# A nanobody on the lysine-rich strands of a phage protein

The surface this nanobody covers is made of β-strands rich in lysine, with a helix alongside. It belongs to a coil-containing protein from an unclassified Caudoviricetes phage, and the sequence shown may be a single domain of that protein.

Target: MNSLKIKTAIRCETCGDKIKRTKTIKVTASSEQEAKTEAANKIQAWKETLKGQDCAFCKRIKKELAE

Starting nanobody: EVQLLESGGGLVQAGDSLRLSCAASGRTYSLFYMGWFRQAPGKEREFVAAIDVRVGTPYYADSVKGRFTISRDNAKNTVYLQMNSLKPEDTAIYYCAADSYYNVDEDFGPDFFDYWGQGTQVTVSS

Predicted structure:
Amino acid sequence: MNSLKIKTAIRCETCGDKIKRTKTIKVTASSEQEAKTEAANKIQAWKETLKGQDCAFCKRIKKELAE
Amino acid sequence: EVQLLESGGGLVQAGDSLRLSCAASGRTYSLFYMGWFRQAPGKEREFVAAIDVRVGTPYYADSVKGRFTISRDNAKNTVYLQMNSLKPEDTAIYYCAADSYYNVDEDFGPDFFDYWGQGTQVTVSS
């Protein structure tokens, strides 16, 4: 089982500023080909979870306005 | 964490070659990339070259392809930037950079890299 630290850049939903996101994924497949496929699938699934996120500044502003 | 030390900068004439070195120390076993950025006066820091330190795959900015070569000495945790056919527009402070994450976008902006050296000056006179 191998761990892979991955990083991507996304855009804040509100202001459009570039933000970095990171994750450690585990790749459990025993063959090289299956491991590449597993990693690609996990990377894609992870990137889907990042859609629509705000940067720390915009999150803070929205929280302050809701108070 | 990781410390980076650049060397090899200097003053050269247009057409000359120069070799920069960057030695990494600390938790170097976790590194995925090492590379070089440069910053000329009044300009933003720009990507020059990077290498995947695990397998040796190089990446270059279009402005330096064919003139610059990045390489790695695995035994010394050191990367080199061989700069050939230097032009006055190559004048800049050159920074070594490193990062521990796989860049799934392969888009090498300065914001991607977490570790930085102090910089070394390269001046190319006409």
């Amino acid at each position: 089982m191998n761990s892979l630290k991955i990083k991507t850049a996304i855009r804040c939903e509100t202001c459009g500023d570039k933000i970095k996101r990171t994750k450690t994924i585990k790749v459990t497949a025993s063959s090289e080909q299956e491991a590449k496929t597993e990693a690609a699938n996990k990377i894609q699934a992870w990137k889907e979870t990042l859609k629509g996120q705000d940067c720390a500044f915009c999150k803070r502003i929205k929280k302050e306005l809701a108070e | 964490e990781v410390q980076l030390l650049e060397s090899g900068g200097g003053l050269v004439q247009a057409g000359d070659s120069l070799r920069l070195s960057c030695a990494a120390s600390g938790r170097t076993y976790s590194l995925f990339y090492m590379g070089w950025f440069r910053q000329a006066p009044g300009k933003e820091r720009e990507f020059v070259a990077a290498i995947d330190v695990r397998v040796g795959t190089p990446y270059y900015a279009d402005s330096v392809k064919g003139r610059f070569t990045i390489s790695r000495d695995n035994a010394k945790n050191t990367v080199y930037l061989q700069m050939n056919s230097l032009k006055p527009e190559d004048t800049a402070i050159y920074y070594c950079a490193a990062d521990s994450y796989y860049n799934v976008d392969e888009d090498f902006g300065p914001d991607f890299f977490d570790y930085w050296g102090q910089g070394t000056q390269v001046t190319v006179s006409s």

Numbering runs sequentially along each chain and follows no antibody scheme. All structures and effects on binding described here are computed, and none is measured.

The binder's CDR3 loop lies along the target strand from L4 to A9, with binder Y102 and V104 forming backbone hydrogen bonds to it. The loop also reaches target K20 and T22 on another stretch of strand, and I43 and K47 on the helix. Each step tests one substitution in the binder against the parent sequence, the best design up to that point.

## F112Y

Following F112Y, the target is predicted to be bound about as well as by the parent sequence. Binder F112, in CDR3, rests against target K7 and hydrogen-bonds to it through the backbone. Tyrosine keeps this arrangement and extends to A9, but its hydroxyl finds no evident partner. F112 stays.

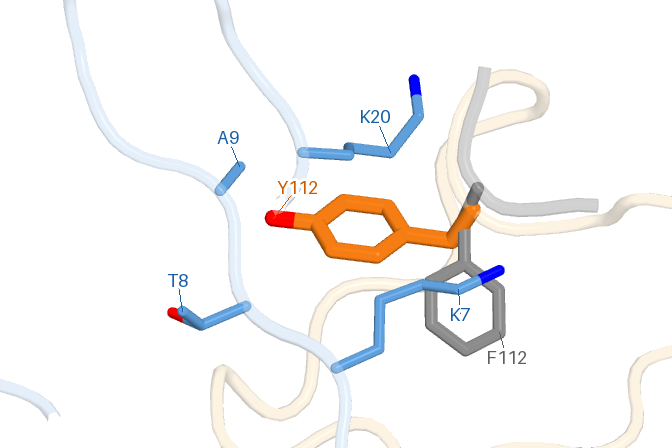
F112Y beside target K7, T8, A9 and K20, with the old side chain gray, the new one orange and target residues blue. The close-ups each come from a single predicted structure, whose polar contacts are dashed; some don't hold up in repeat predictions, and the text doesn't count them.

## S100N

S100N is expected to leave binding essentially unchanged. Serine at this CDR3 position only grazes target K5, and so does asparagine. The larger polar group appears to have little to work with, and S100 is retained.

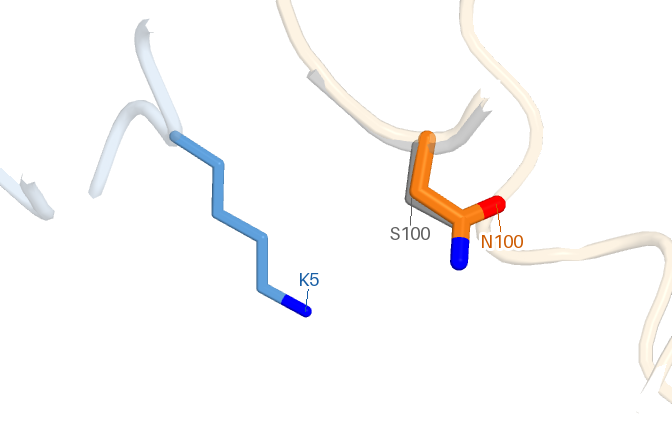
S100N with target K5.

## Y101Q

Y101Q: a worse binder, by prediction. Binder Y101 lies across target K5, I6, K7 and T22, where a flat ring can cover the hydrocarbon stems of the lysines. With glutamine, the binder cannot be placed reliably. A flexible amide is probably a poor replacement for that broad face, and Y101 stays.

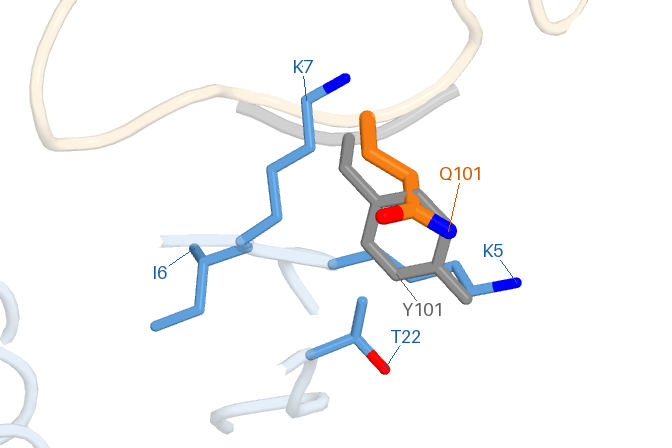
Y101Q with target K5, I6, K7 and T22.

## Y101N

The binder bearing Y101N is predicted to engage the target far less tightly than the parent sequence does. Again, no dependable binding arrangement emerges. Asparagine is shorter than glutamine and would cover even less of the patch beneath the tyrosine, which may explain the larger loss. The substitution is discarded.

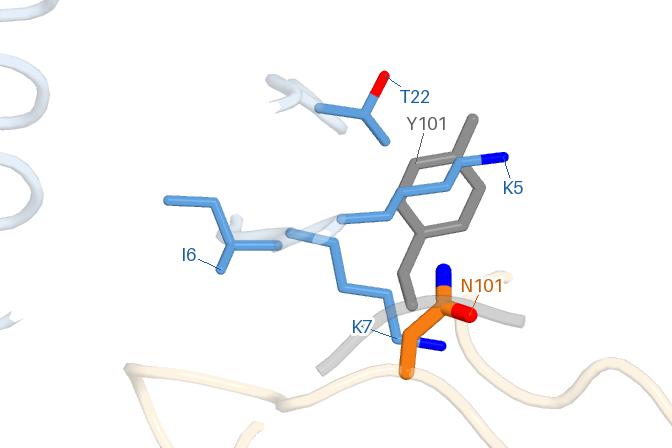
Y101N with target K5, I6, K7 and T22.

## Y102F

Against the target, the Y102F form performs better than the parent sequence in the computation. Both rings sit against target L4 and I6, and the backbone hydrogen bonds to K5 and K7 persist. These aliphatic neighbours plausibly prefer a ring without a hydroxyl. Nearby, target K47 exchanges its salt bridge with binder D105 for a hydrogen bond to the V104 backbone. Y102F is carried forward.

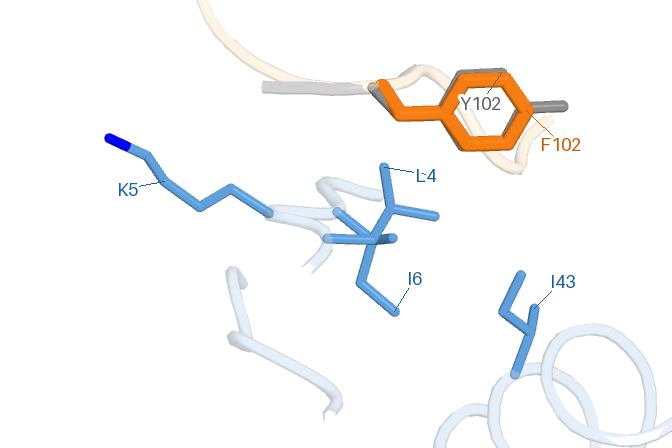
Y102F with target L4, K5, I6 and I43.

## F32W

Following F32W, the target is expected to be bound far more weakly than by the parent sequence. Binder F32, in CDR1, merely brushes target L4, yet tryptophan leaves the complex without a trustworthy model. So light a contact does not explain the loss, though the larger ring might crowd the neighbouring loops. F32 stays.

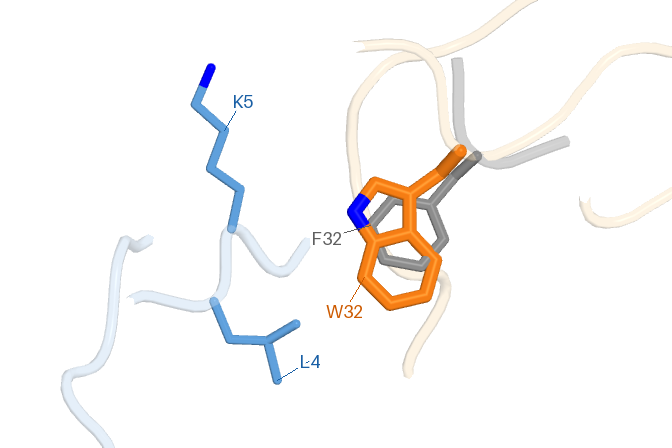
F32W with target L4 and K5.

## F102W

F102W weakens predicted binding. Tryptophan keeps the contacts with target L4 and I6 and the backbone pairing, and it also reaches I43. Elsewhere, target K47 returns from binder V104 to D105, and binder D111 loses contact with target K18. The bulkier ring may fit less comfortably even while touching more of the target. F102 is retained.

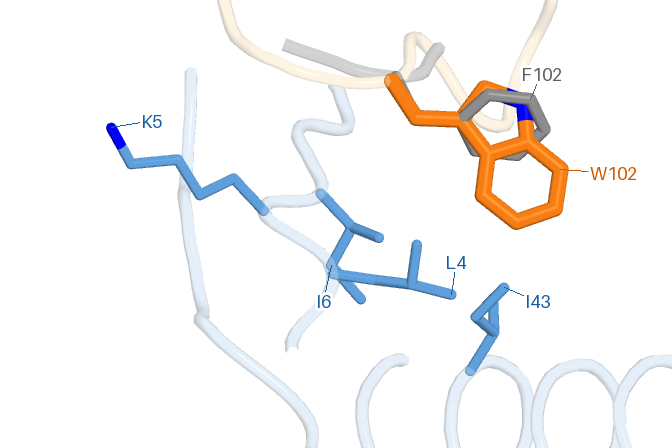
F102W with target L4, K5, I6 and I43.

## F112M

F112M: a better binder, as modelled. Methionine preserves the backbone hydrogen bond and side-chain contact with target K7 and also meets K20. Its flexible, nonpolar chain may settle between lysine stems more readily than a rigid ring.

The rest of the loop adjusts too. Binder F102 reaches target I43, and binder D105 and D107 form salt bridges with K47 and K18, respectively. The V104 hydrogen bond to K47, the D111 contact with K18 and the D114 salt bridge with K7 are lost. The gain may therefore reflect more than the local fit. F112M joins Y102F in the parent sequence.

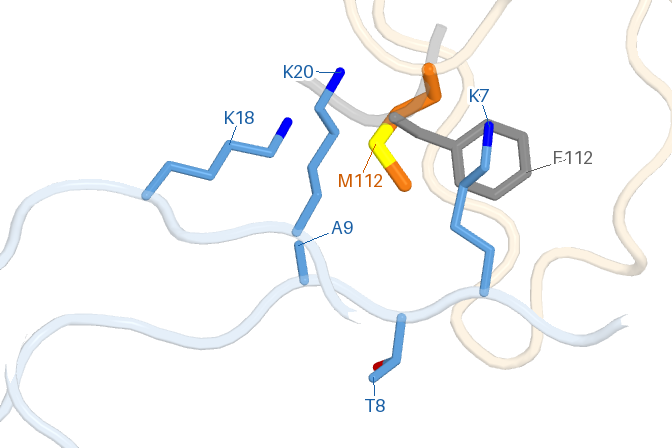
F112M with target K7, T8, A9, K18 and K20.

## Y101H

The binder bearing Y101H is computed to engage the target less tightly than the parent sequence does. Histidine still covers target K5, I6, K7 and T22, and binder S100 gains a hydrogen bond to K5. A ring thus seems to preserve the arrangement where the amides did not. The contacts do not account for the decline, although imidazole is smaller and more polar than the tyrosine ring. Y101 stays.

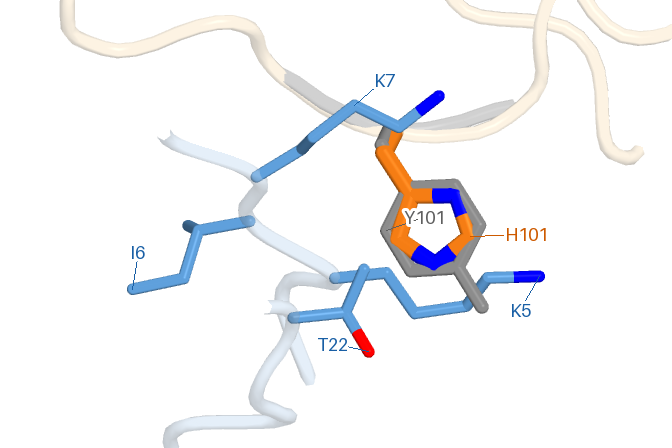
Y101H with target K5, I6, K7 and T22.

## S100E

Against the target, the S100E form is predicted to perform on a par with the parent sequence. A carboxylate near target K5 could in principle form a salt bridge, but glutamate only skims the lysine, as serine does. Binder D111 regains contact with target K18 without evident benefit. S100 is kept.

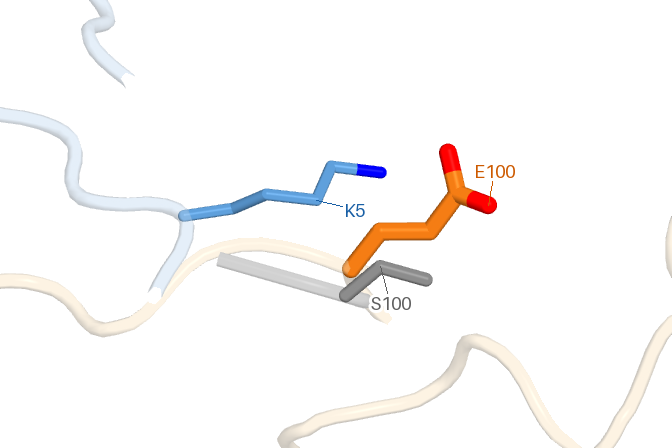
S100E with target K5.

## S100Y

Following S100Y, the target is expected to be held about as well as by the parent sequence. Even this large ring makes only glancing contact with target K5. Elsewhere, binder D111 meets target K18, M112 meets T8, and D114 recovers its salt bridge with K7. Position 100 appears indifferent to size and charge, and it remains serine.

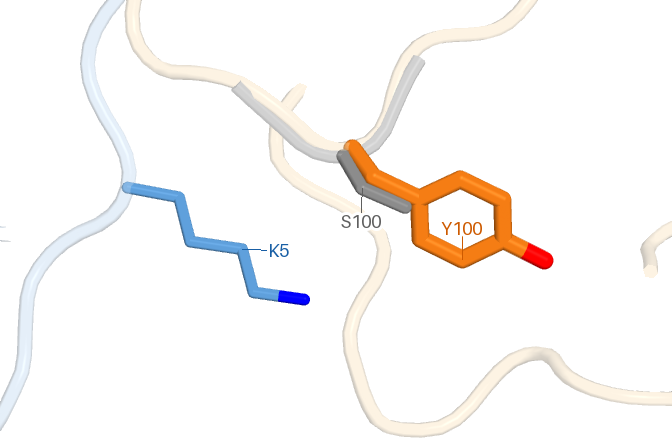
S100Y with target K5.

## N103L

N103L strengthens binding in the prediction. Binder N103, between the strand-pairing residues F102 and V104, hardly reaches target K7. Leucine lies firmly against it, probably shielding the nonpolar stem while leaving the charged tip available. Consistent with this, binder D114 regains its salt bridge with K7. Binder D111 also meets target K18, while D105 loses its close fit against T8 but keeps its hydrogen bond. N103L is carried forward.

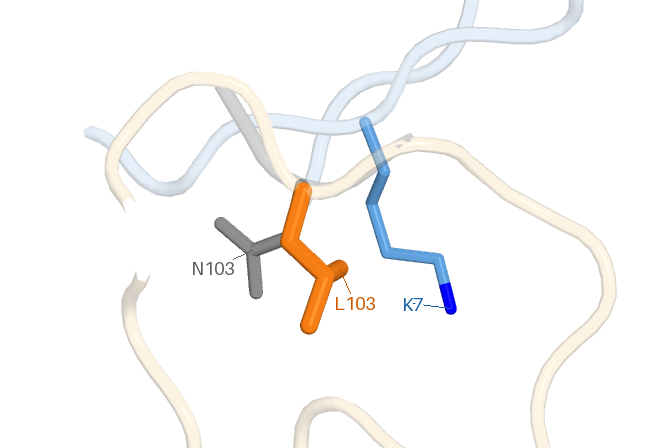
N103L with target K7.

## Y101H on the L103 background

Y101H: no appreciable change in predicted binding. As before, histidine covers target K5, I6, K7 and T22, and binder S100 hydrogen-bonds to K5. The parent sequence now contains L103, whose contact with K7 may make the smaller ring easier to tolerate. The cost of a substitution can thus depend on its neighbours. With no gain, Y101 stays.

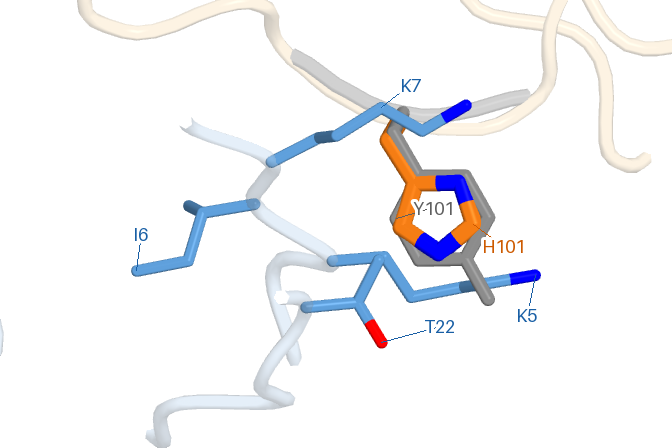
Y101H in the L103 background, with target K5, I6, K7 and T22.

## D105E

The binder bearing D105E is predicted to engage the target far less tightly than the parent sequence does. Binder D105 links target strand and helix through a hydrogen bond to T8 and a salt bridge with K47. Glutamate carries the same charge but makes no lasting contact with the target. Its extra methylene probably puts the carboxylate out of register, suggesting that reach matters here as well as charge. D105 is retained.

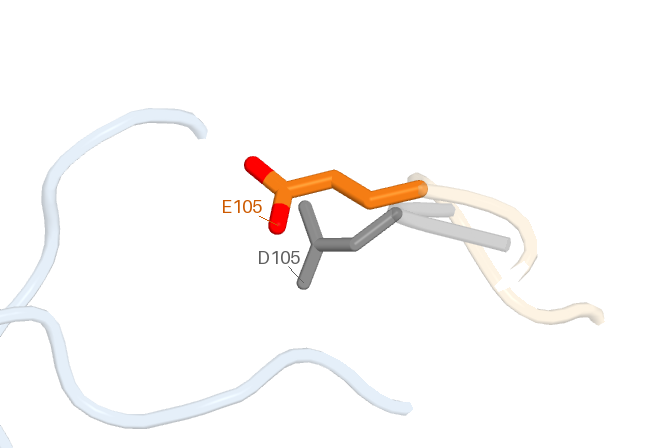
D105E, with the old binder laid onto the new pose and no target residue near enough to draw.

## S30D

Against the target, the S30D form is modelled as roughly equal to the parent sequence. Binder S30, in CDR1, has no persistent contact, whereas aspartate forms a salt bridge with target K5. Binder S100 also hydrogen-bonds to that lysine. An ion pair at the rim may barely repay the cost of displacing water from both charges. S30 stays.

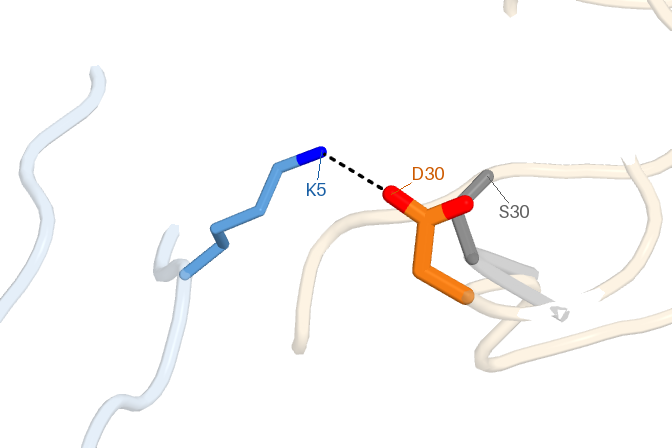
S30D with target K5.

## L103D

Following L103D, the target is expected to be bound far more weakly than by the parent sequence. Leucine's contact with target K7 gives way to a complex whose geometry is uncertain. Although aspartate complements the lysine's charge, this position probably faces the hydrocarbon stem, where a carboxylate would be costly to bury. L103 is kept.

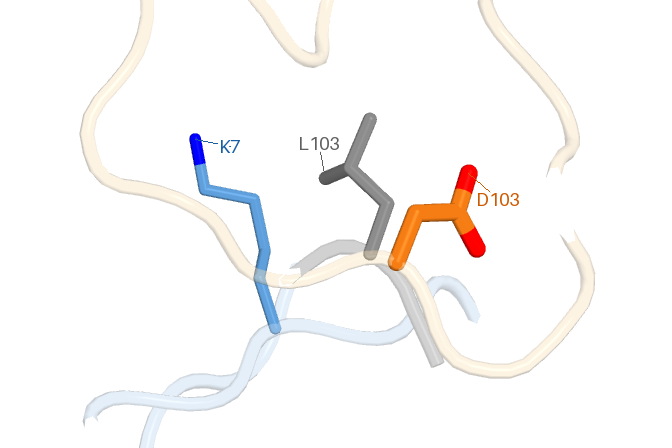
L103D beside target K7, with the variant laid onto the earlier design's pose.

## D107L

D107L is computed to weaken binding. Binder D107 forms a salt bridge with target K18, and leucine gives this up to rest against T8. Binder S100 gains a hydrogen bond to K5, but F102 loses contact with target L4, and V104 with I6 and T8. The acid may help hold the whole loop in place along the strand. D107 stays.

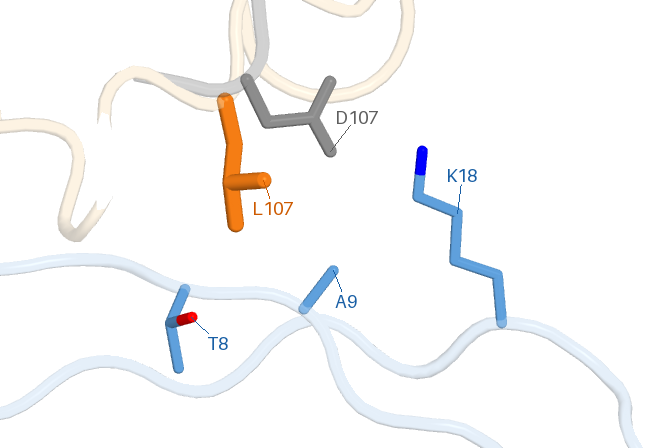
D107L with target T8, A9 and K18.

## L103F

L103F: no clear change in modelled binding. Phenylalanine lies against target K7 much as leucine does, while binder F102 loses contact with target I43 and M112 with A9. Together with the asparagine and aspartate results, this suggests that nonpolar character matters more than exact shape at position 103. Leucine remains.

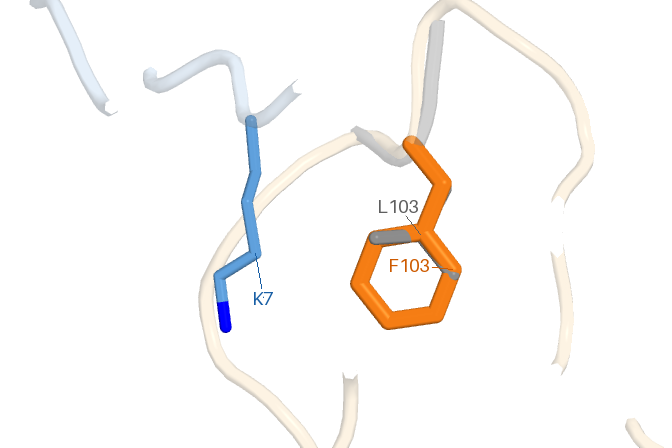
L103F with target K7.

## F102V

The binder bearing F102V is predicted to engage the target less tightly than the parent sequence does. Valine maintains the backbone hydrogen bonds to target K5 and K7 and still touches I6, but falls short of L4 and I43. It seems too small for a site where tryptophan seems too large. F102 is retained.

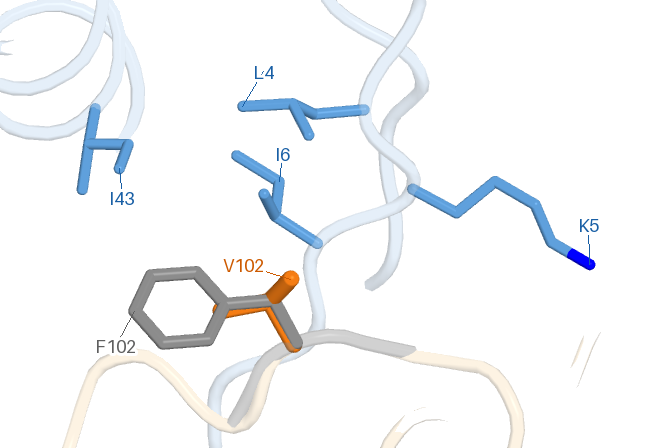
F102V with target L4, K5, I6 and I43.

## The final design: Y102F + N103L + F112M

The best design combines these three CDR3 substitutions and is predicted to bind far better than the starting nanobody. Confidence in its modelled interface is moderate.

Final nanobody: EVQLLESGGGLVQAGDSLRLSCAASGRTYSLFYMGWFRQAPGKEREFVAAIDVRVGTPYYADSVKGRFTISRDNAKNTVYLQMNSLKPEDTAIYYCAADSYFLVDEDFGPDMFDYWGQGTQVTVSS

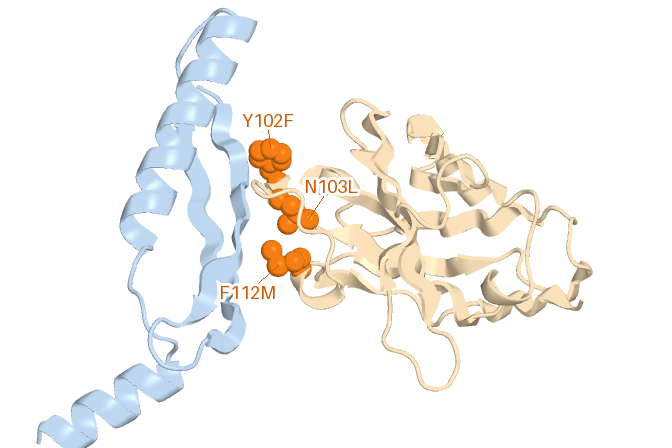
The final complex, with the target pale blue, the binder pale orange and the side chains that differ from the start as orange spheres.

## What the target wants from a binder

The predictions favor a CDR3 that pairs with the target strand through the backbones of binder residues 102 and 104, with nonpolar side chains around that pairing. Phenylalanine at 102 best suits target L4, I6 and I43, and binder V104, never varied, covers I6, T8 and I43.

The target's lysines appear to offer greasy stems as well as charged tips. For the stems, the predictions favor a ring at binder position 101, most consistently tyrosine, leucine or phenylalanine at 103, and methionine at 112. For the tips, they favor aspartate at 105, facing target K47, and at 107, facing K18. The untested binder residues D99, D111 and D114 add salt bridges to K7 or K18.

The changes to avoid, on these predictions, are amides at 101, a much smaller or larger side chain at 102, an acid at 103, a longer acid at 105, leucine at 107 and tryptophan at 32. The substitutions tried at 30 and 100 make little computed difference, even when they add a salt bridge.